# Antibody Fv variants against AlpA

The target is the putative DNA-binding transcriptional regulator AlpA from Alteromonadales.

Target sequence: MNHTEHHIPAIQLATQDLQIIRKPQALKMLGISKSNFHIKINEGLLPAGINLGANSVGYFKHELTAVIIAMATSKTQEEIKNLVKGLLEQRHNLLG

Starting Fv, with heavy (HC) and light (LC) chains each numbered sequentially: VH: QITLKESGPTLVKPTQTLTLTCTFSGFSLDNPLIGVSWIRQPPGKALEWLASIYDGILIYYNPSLKSRLTVTKDTSKNQVVLTMTNMDPVDTATYYCARANLSSLDYWGQGTLVTVSS VL: DIQMTQSPSSLSTSVGDRVTITCRASQDIRNKLAWYQQKPGKAPKLLIYDASKLQSGVASRFSGSGSGTDFTFTISSLQPEDVATYFCQQTKSFPSTFGQGTKLEIK

Co-folded model of the target and the binder:
């Protein structure tokens, strides 16, 4: 089976400041349970958190927003997985 | 009552940068399902989507124009700003801002005609 | 990018007639299609979203149907105030794209 490269649409932030939220806010934003949240991360349907040190994990709000938009516009699981891969790849561009 | 209004220059010379402001009221951008879109329409031609900002932080750009477009916002003023560099006479169009709800553009500003000429 | 092809490009018909306009998407957009009415010198007005859902405050003579790639917009009985250009828009994927429009006139 041939895998084709998928191009993610150009996504940029309205400001240069990144907004990081913690798991309780992420769960509220997504409207899902803690277990469903971790299942979706393991399946590549949500972006993995970032290590904030001292056993703290955070999540980029804009990445969760992008996934919510994909779900709300009826993207397939494969389309959402590709979006998530692109979001993770783009993190290097945001950390300049 | 939901309203949007475009403001900015109506005449721009080639190579100059266009800056347009969308001032809106009756809704906020702190909801992931609500956005503001910029759309243009050359005289007598089809509408062209330029960019959308969602949740006040996430911006999607038309890839054919991405290198020329910047969208910013000022949440304290309920404003979204479009900047478009290197204007050319083919960019002459009516520019609209509209509220986006992921299925449609349900409220539109009146539009502002921007003419690009020497 | 998803191209939207709209037909016909113009249409002239009589008050009371049934009007049908079609849009075809270059790839599957499910039901993510909106229809707009635009009168000369005015901004577009949303009529239909998600292919078939009527926007609040829009007359019931307007309707939409279809899914996948083929979509139809209908005015059941044309009124004089319906003279306008009509556009479809796909809202499935960025960049969002519009049909080229159908200019509707009365004979």
């Amino acid at each position: 089976m041939n895998h084709t490269e998928h191009h993610i649409p150009a996504i940029q932030l309205a400001t240069q400041d990144l907004q990081i939220i913690r798991k309780p806010q992420a769960l509220k934003m997504l409207g899902i349970s803690k277990s469903n949240f971790h299942i979706k991360i393991n399946e590549g349907l949500l972006p993995a958190g970032i290590n904030l040190g001292a056993n703290s994990v955070g999540y980029f709000k804009h990445e969760l927003t992008a996934v919510i938009i994909a779900m709300a516009t009826s993207k397939t699981q494969e389309e959402i997985k590709n979006l998530v891969k692109g979001l993770l790849e783009q993190r290097h561009n945001l950390l300049g | 009552q939901i309203t949007l209004k475009e403001s900015g220059p109506t005449l721009v010379k080639p190579t100059q940068t266009l800056t347009l402001t969308c001032t809106f009221s009756g809704f906020s951008l702190d909801n992931p399902l609500i956005g503001v879109s910029w759309i243009r329409q050359p005289p007598g031609k089809a509408l062209e989507w330029l960019a959308s900002i969602y949740d006040g932080i996430l911006i999607y750009y038309n890839p054919s124009l991405k290198s020329r477009l910047t969208v910013t916002k000022d949440t304290s003023k309920n404003q979204v700003v479009l900047t478009m560099t290197n204007m050319d006479p083919v960019d002459t169009a009516t520019y609209y801002c509209a509220r986006a709800n992921l299925s449609s553009l349900d409220y539109w500003g009146q539009g502002t005609l921007v003419t690009v000429s020497s | 990018d998803i191209q939207m092809t709209q037909s016909p490009s113009s249409l002239s018909t009589s008050v009371g007639d049934r009007v049908t306009i079609t849009c075809r998407a270059s790839q599957d957009i499910r039901n993510k299609l909106a229809w707009y009415q635009q009168k000369p010198g005015k901004a577009p007005k949303l009529l239909i979203y998600d292919a078939s859902k009527l926007q609040s405050g829009v007359a019931s003579r307007f309707s939409g149907s279809g899914s996948g790639t083929d979509f139809t917009f209908t005015i059941s009985s044309l009124q004089p105030e319906d003279v306008a250009t009509y556009f479809c828009q796909q809202t499935k994927s960025f960049p969002s794209t519009f049909g080229q429009g159908t200019k509707l006139e009365i004979k």

All structures and binding effects reported here are computed predictions, not measurements.

## 1. HC L33K

HC L33 sits in CDR-H1. The starting Fv has no reliably modelled binding mode, so the leucine's contacts are unknown. Here's what L33K does to this binder: it raises predicted affinity.

HC K33 rests against target I68. Lysine probably suits the spot because its carbon stem can cover a hydrophobic side chain while its charged tip stays solvated. This variant becomes the incumbent.

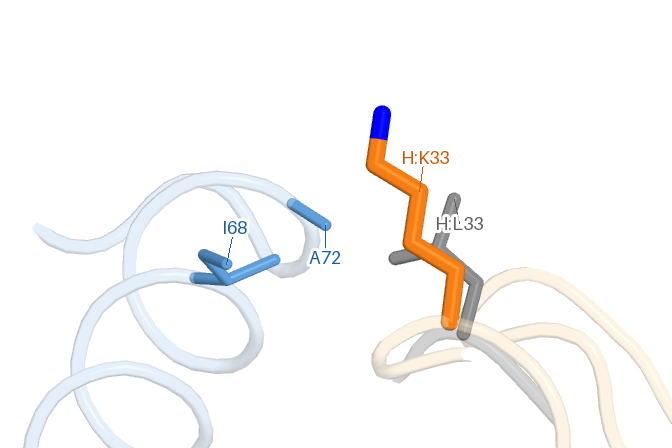
HC L33K near target I68 and A72, with the old side chain gray, the new one orange and target residues blue. In every panel, a dashed line is a polar contact in that particular model; the discussion ignores those that don't recur across predictions.

## 2. HC Y60R/L102E with LC T91S

HC Y60 (CDR-H2) packs against target I69, and HC L102 (CDR-H3) against target I69, A72 and T73. LC T91 (CDR-L3) only grazes target T73. Incorporating these swaps is expected to reduce affinity sharply.

The variant has no dependable placement. Putting charges against a largely nonpolar helix face is the likely cost, though no single swap can be blamed. The incumbent stays.

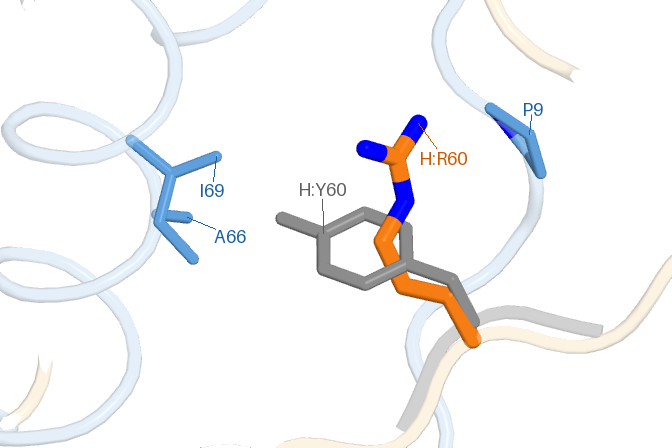
HC Y60R overlaid on the incumbent's pose, with target P9, A66 and I69.

## 3. HC P32L

HC P32 in CDR-H1 nestles against target M29, T65 and I68. The predicted effect of P32L on binding, judged against the incumbent, is a large reduction.

No clear binding mode remains. Leucine is also nonpolar, so the site probably depends on proline's compact ring or its restraint of the loop. Proline is kept.

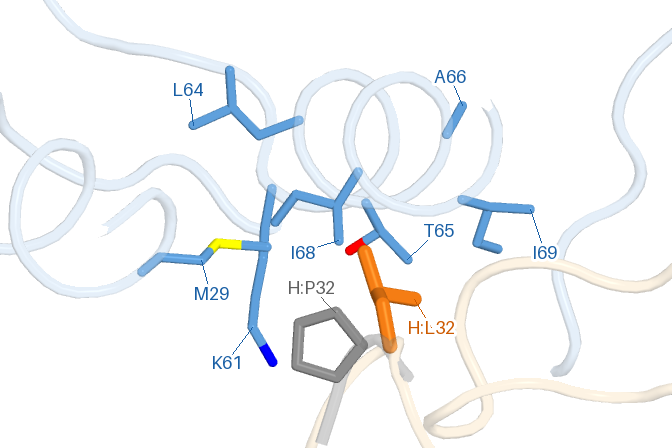
HC P32L overlaid on the incumbent's pose, with target residues including M29, T65 and I68.

## 4. HC I57Y

HC I57 in CDR-H2 makes a backbone-to-backbone hydrogen bond with target A14 and leans on target K61 and H62. Relative to the incumbent, what I57Y does to modelled binding is reduce it.

The complex is too uncertain to assign contacts. A rigid aromatic ring may fit poorly between the target's strand and helix. The swap is dropped.

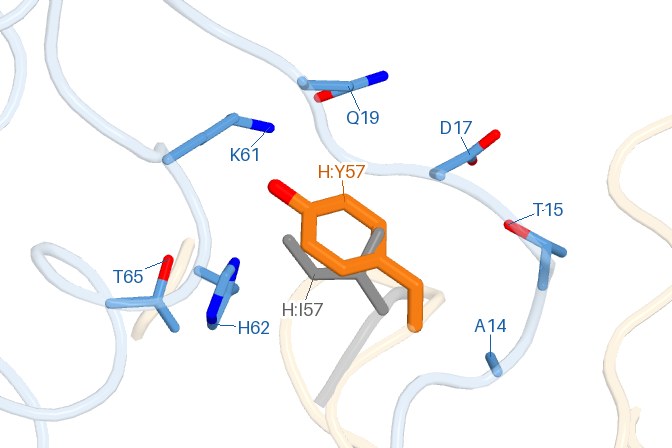
HC I57Y overlaid on the incumbent's pose, with target residues including A14, D17, K61 and H62.

## 5. LC K92R

LC K92 in CDR-L3 touches target S74 and forms a salt bridge with target E79. Its backbone hydrogen-bonds to target K75, whose positive charge lies close to its own. Here's what K92R does: it raises computed affinity.

LC R92 keeps the salt bridge and backbone bond, adds a hydrogen bond to the backbone of target S74, and in this model avoids the close like charge. The broad guanidinium group plausibly serves more acceptors than lysine can. This variant is the new incumbent.

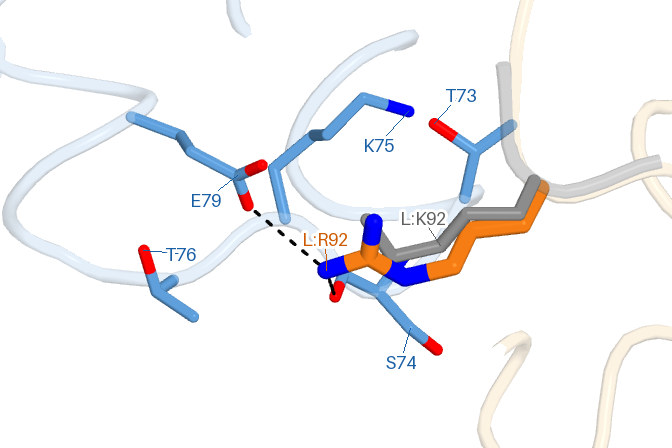
LC K92R with target T73, S74, K75, T76 and E79.

## 6. HC G56Y

HC G56 in CDR-H2 makes only glancing contact with target A14. Incorporating G56Y is predicted to reduce affinity.

Tyrosine engages target A14 no further, while packing is lost between HC D55 and target T65 and between HC Y60 and target I11. The added side chain may distort the loop and displace its neighbours. Glycine stays.

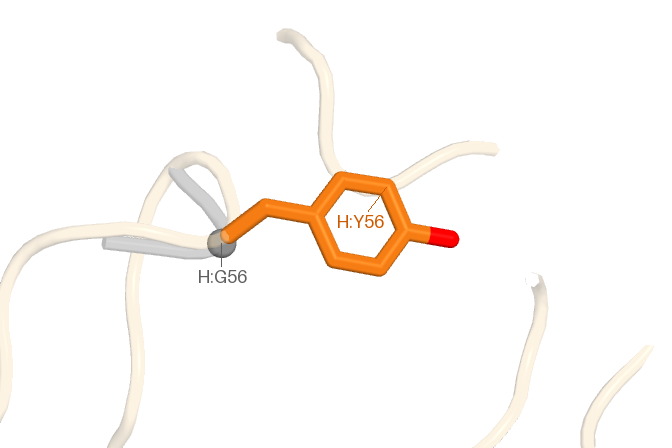
HC G56Y, with no target residue near enough to draw.

## 7. HC K33Q/L58N/Y60L

HC K33 contacts target I68. In CDR-H2, HC L58 lies against target I11, T65 and A66, and HC Y60 spans target I11 and I69. Judged against the incumbent, the modelled effect of these swaps on binding is a steep reduction.

The Fv cannot be placed with confidence. Altering several packing residues together probably removes too much nonpolar surface, but their shares cannot be separated. None of the swaps is kept.

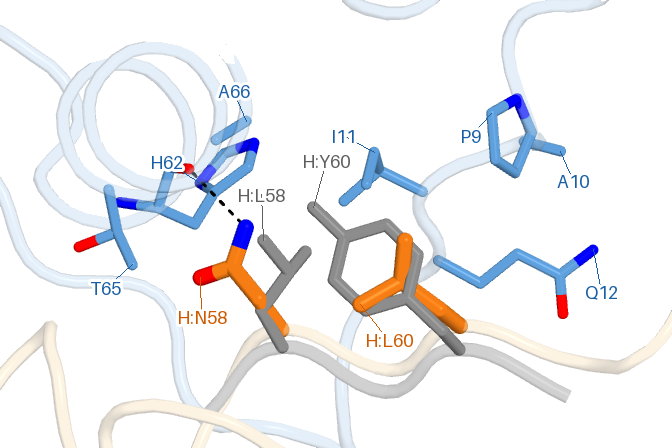
HC L58N and Y60L, with target residues including I11, T65 and A66.

## 8. HC I57L/L58N/I59R

In CDR-H2, HC I57 and I59 pair with the backbone of target A14 and Q12, respectively. HC I57 also touches target K61 and H62, HC L58 target I11, T65 and A66, and HC I59 target A14. What this variant does to predicted binding, relative to the incumbent, is essentially nothing.

The pose shifts, however. HC L57 meets target L13, D17 and H62. HC N58 hydrogen-bonds to target H6 and the H62 backbone while packing against A66 and I69, and HC R59 hydrogen-bonds to target Q12. The backbone pairing disappears, as does the contact of HC Y60 with target I11. Gains and losses appear to cancel, and the incumbent stays.

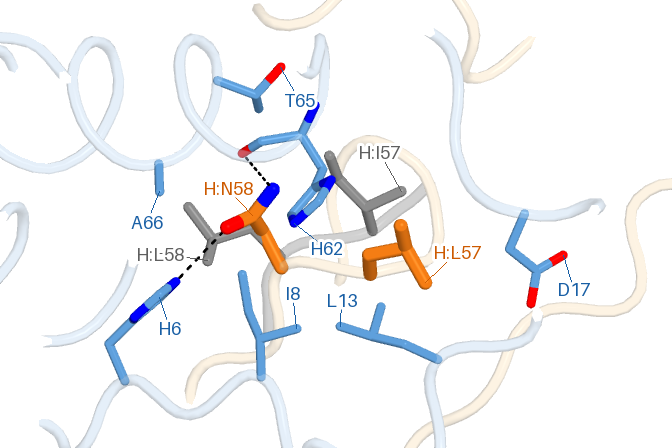
HC I57L and L58N, with the old binder overlaid on the new pose, near target residues including H6, L13, D17 and H62.

## 9. HC G56E

HC G56 just brushes target A14. Here's what G56E does to this binder: it greatly lowers predicted affinity.

Glutamate makes the same marginal contact, so the contacts do not explain the drop. Together with G56Y, it suggests that the loop needs glycine's backbone freedom. The swap is dropped.

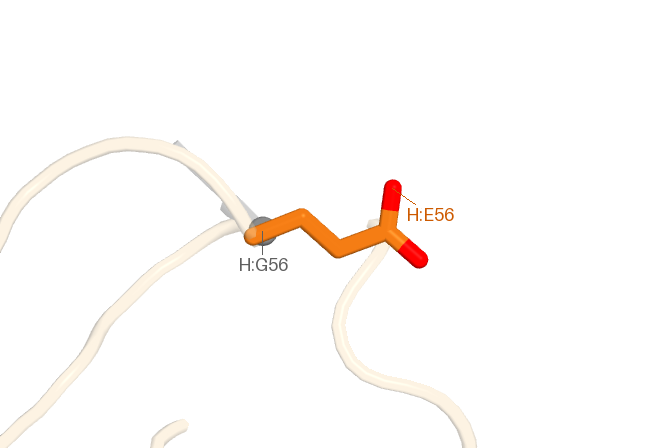
HC G56E, with no target residue within drawing range.

## 10. HC D55Y/L58T with LC F94M

HC D55 in CDR-H2 forms a salt bridge with target K61 and both hydrogen-bonds to and packs against target T65. HC L58 covers target I11, T65 and A66, and LC F94 in CDR-L3 touches target I69. Incorporating these swaps is expected to cut affinity severely.

No trustworthy pose emerges. Loss of the salt bridge and poorer nonpolar packing could both contribute. The incumbent is unchanged.

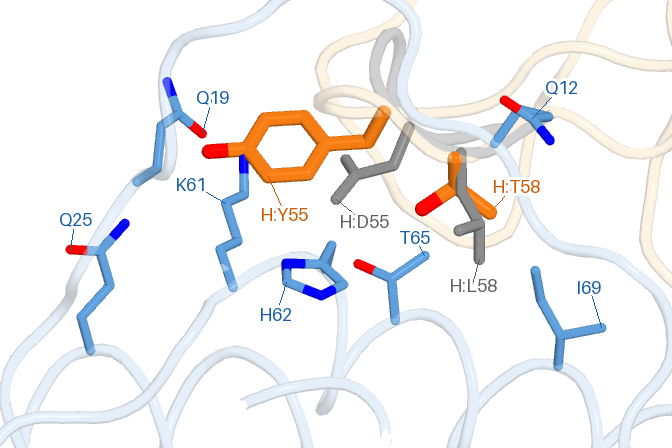
HC L58T and D55Y overlaid on the incumbent's pose, with target residues including K61, H62, T65 and I69.

## 11. HC L58Y

HC L58 sits between target I11 and the helix bearing T65 and A66. Against the incumbent, the computed effect of L58Y on binding is a large reduction.

The binding mode becomes uncertain. Tyrosine is probably too bulky here, since the smaller asparagine is tolerated in variant 8, albeit with other swaps and a shifted pose. Leucine stays.

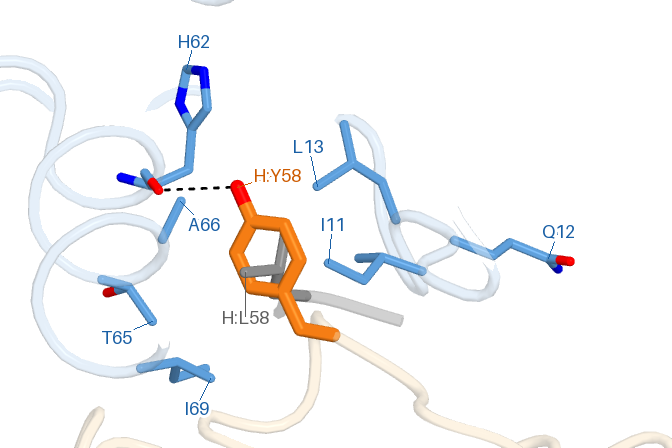
HC L58Y, with target residues including I11, L13, T65 and A66.

## 12. HC D55Q

HC D55 pairs its charge with target K61 and also engages target T65. What D55Q does to predicted binding, relative to the incumbent, is weaken it.

HC Q55 keeps the hydrogen bond and packing with target T65 but lacks the salt bridge, and HC P32 loses contact with target M29 and T65. The negative charge seems to help seat this region. Aspartate is kept.

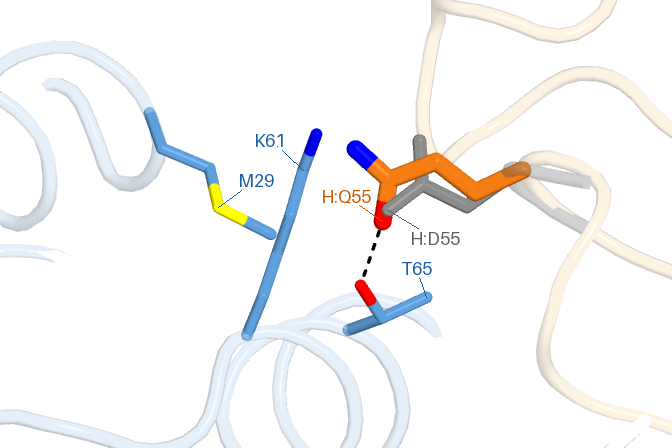
HC D55Q with target M29, K61 and T65.

## 13. HC I57N

HC I57 pairs with the backbone of target A14 and rests on target K61 and H62. Here's what I57N does: it raises modelled affinity.

HC N57 trades those contacts for hydrogen bonds to the side chain and backbone of target D17. HC D55 moves its packing from target T65 to K61 and now bonds to T65 through its own backbone, while HC I59 loses its backbone pairing with target Q12. A hydrogen-bond donor that reaches the target's polar loop appears to outweigh the losses. This variant becomes the incumbent.

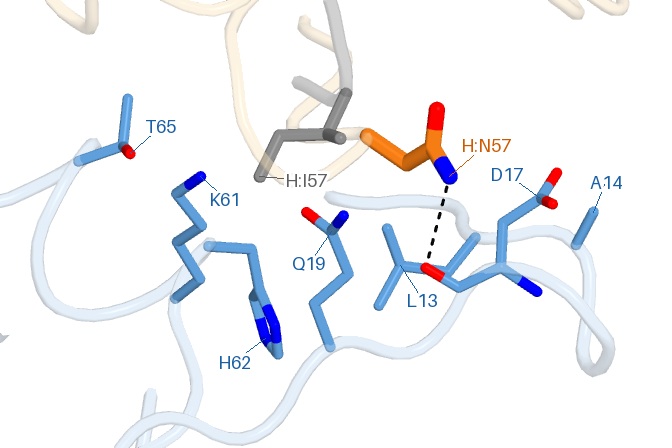
HC I57N, with target residues including A14, D17, K61 and H62.

## 14. HC N57R/L102V/S103L

HC N57 hydrogen-bonds to target D17. In CDR-H3, HC L102 covers target I69 and A72, while HC S103 has no consistent partner. Incorporating these swaps is predicted to boost affinity.

HC R57 bonds through its backbone to target T15 and Q16, and through its side chain to target Q19 and the D17 backbone. It also packs along target Q16, Q19 and H62, although it approaches the like charge of K61. HC V102 retains only target A72, HC L103 skims target T73, and LC F94 regains contact with target I69. Arginine's network is a plausible source of the gain, but no variant isolates it. All three swaps enter the incumbent.

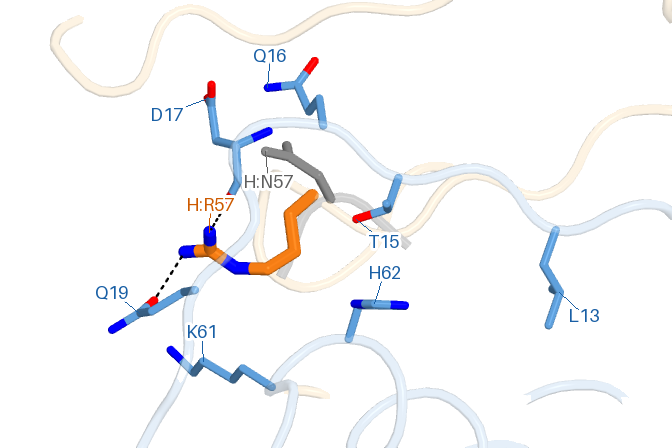
HC N57R, with target residues including T15, Q16, D17, Q19 and H62.

## 15. HC I59W

HC I59 now pairs with the backbone of target A14 and packs against target T15. The predicted effect of I59W on binding, judged against the incumbent, is about neutral.

HC W59 only grazes target Q12 and L13, and framework residue HC K66 loses its contact with target Q12. The contacts do not explain why these losses cost so little. The incumbent stays.

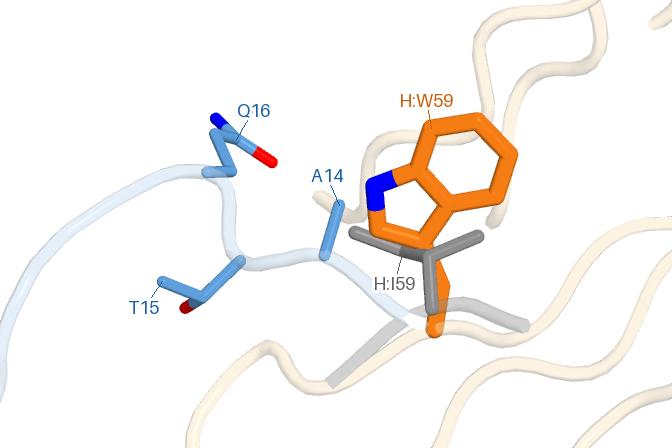
HC I59W with target A14, T15 and Q16.

## Final design and target preferences

The best design is variant 14, which carries HC L33K/I57R/L102V/S103L and LC K92R relative to the start. It is predicted to bind far better than the starting Fv, with a confidently modelled interface.

Final sequence: VH: QITLKESGPTLVKPTQTLTLTCTFSGFSLDNPKIGVSWIRQPPGKALEWLASIYDGRLIYYNPSLKSRLTVTKDTSKNQVVLTMTNMDPVDTATYYCARANVLSLDYWGQGTLVTVSS VL: DIQMTQSPSSLSTSVGDRVTITCRASQDIRNKLAWYQQKPGKAPKLLIYDASKLQSGVASRFSGSGSGTDFTFTISSLQPEDVATYFCQQTRSFPSTFGQGTKLEIK

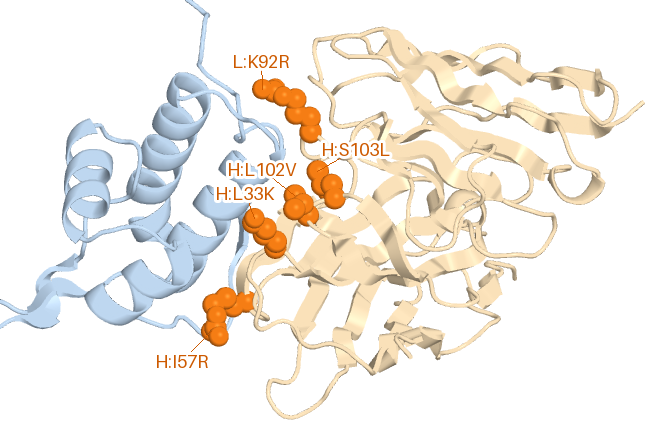
The whole final complex, with the target pale blue, the binder pale orange and side chains that differ from the start as orange spheres.

The predictions favor nonpolar cover for the target helix from T65 to T73. HC P32, K33, Y54, L58, Y60 and V102 supply it, along with LC F94. Proline is preferred to leucine at HC 32, lysine to leucine at HC 33, and leucine to tyrosine at HC 58.

Around that patch, they favor specific polar partners: aspartate at HC 55 for target K61, a donor such as asparagine or arginine at HC 57 for the loop around target D17, and arginine at LC 92 for target S74 and E79. HC 59 appears more tolerant.

The predictions argue against replacing HC G56, neutralizing HC D55 or placing tyrosine at HC 57 or 58. On the less direct evidence of combined swaps, they also disfavor charges at HC 60 and 102, which face the target's nonpolar helix surface.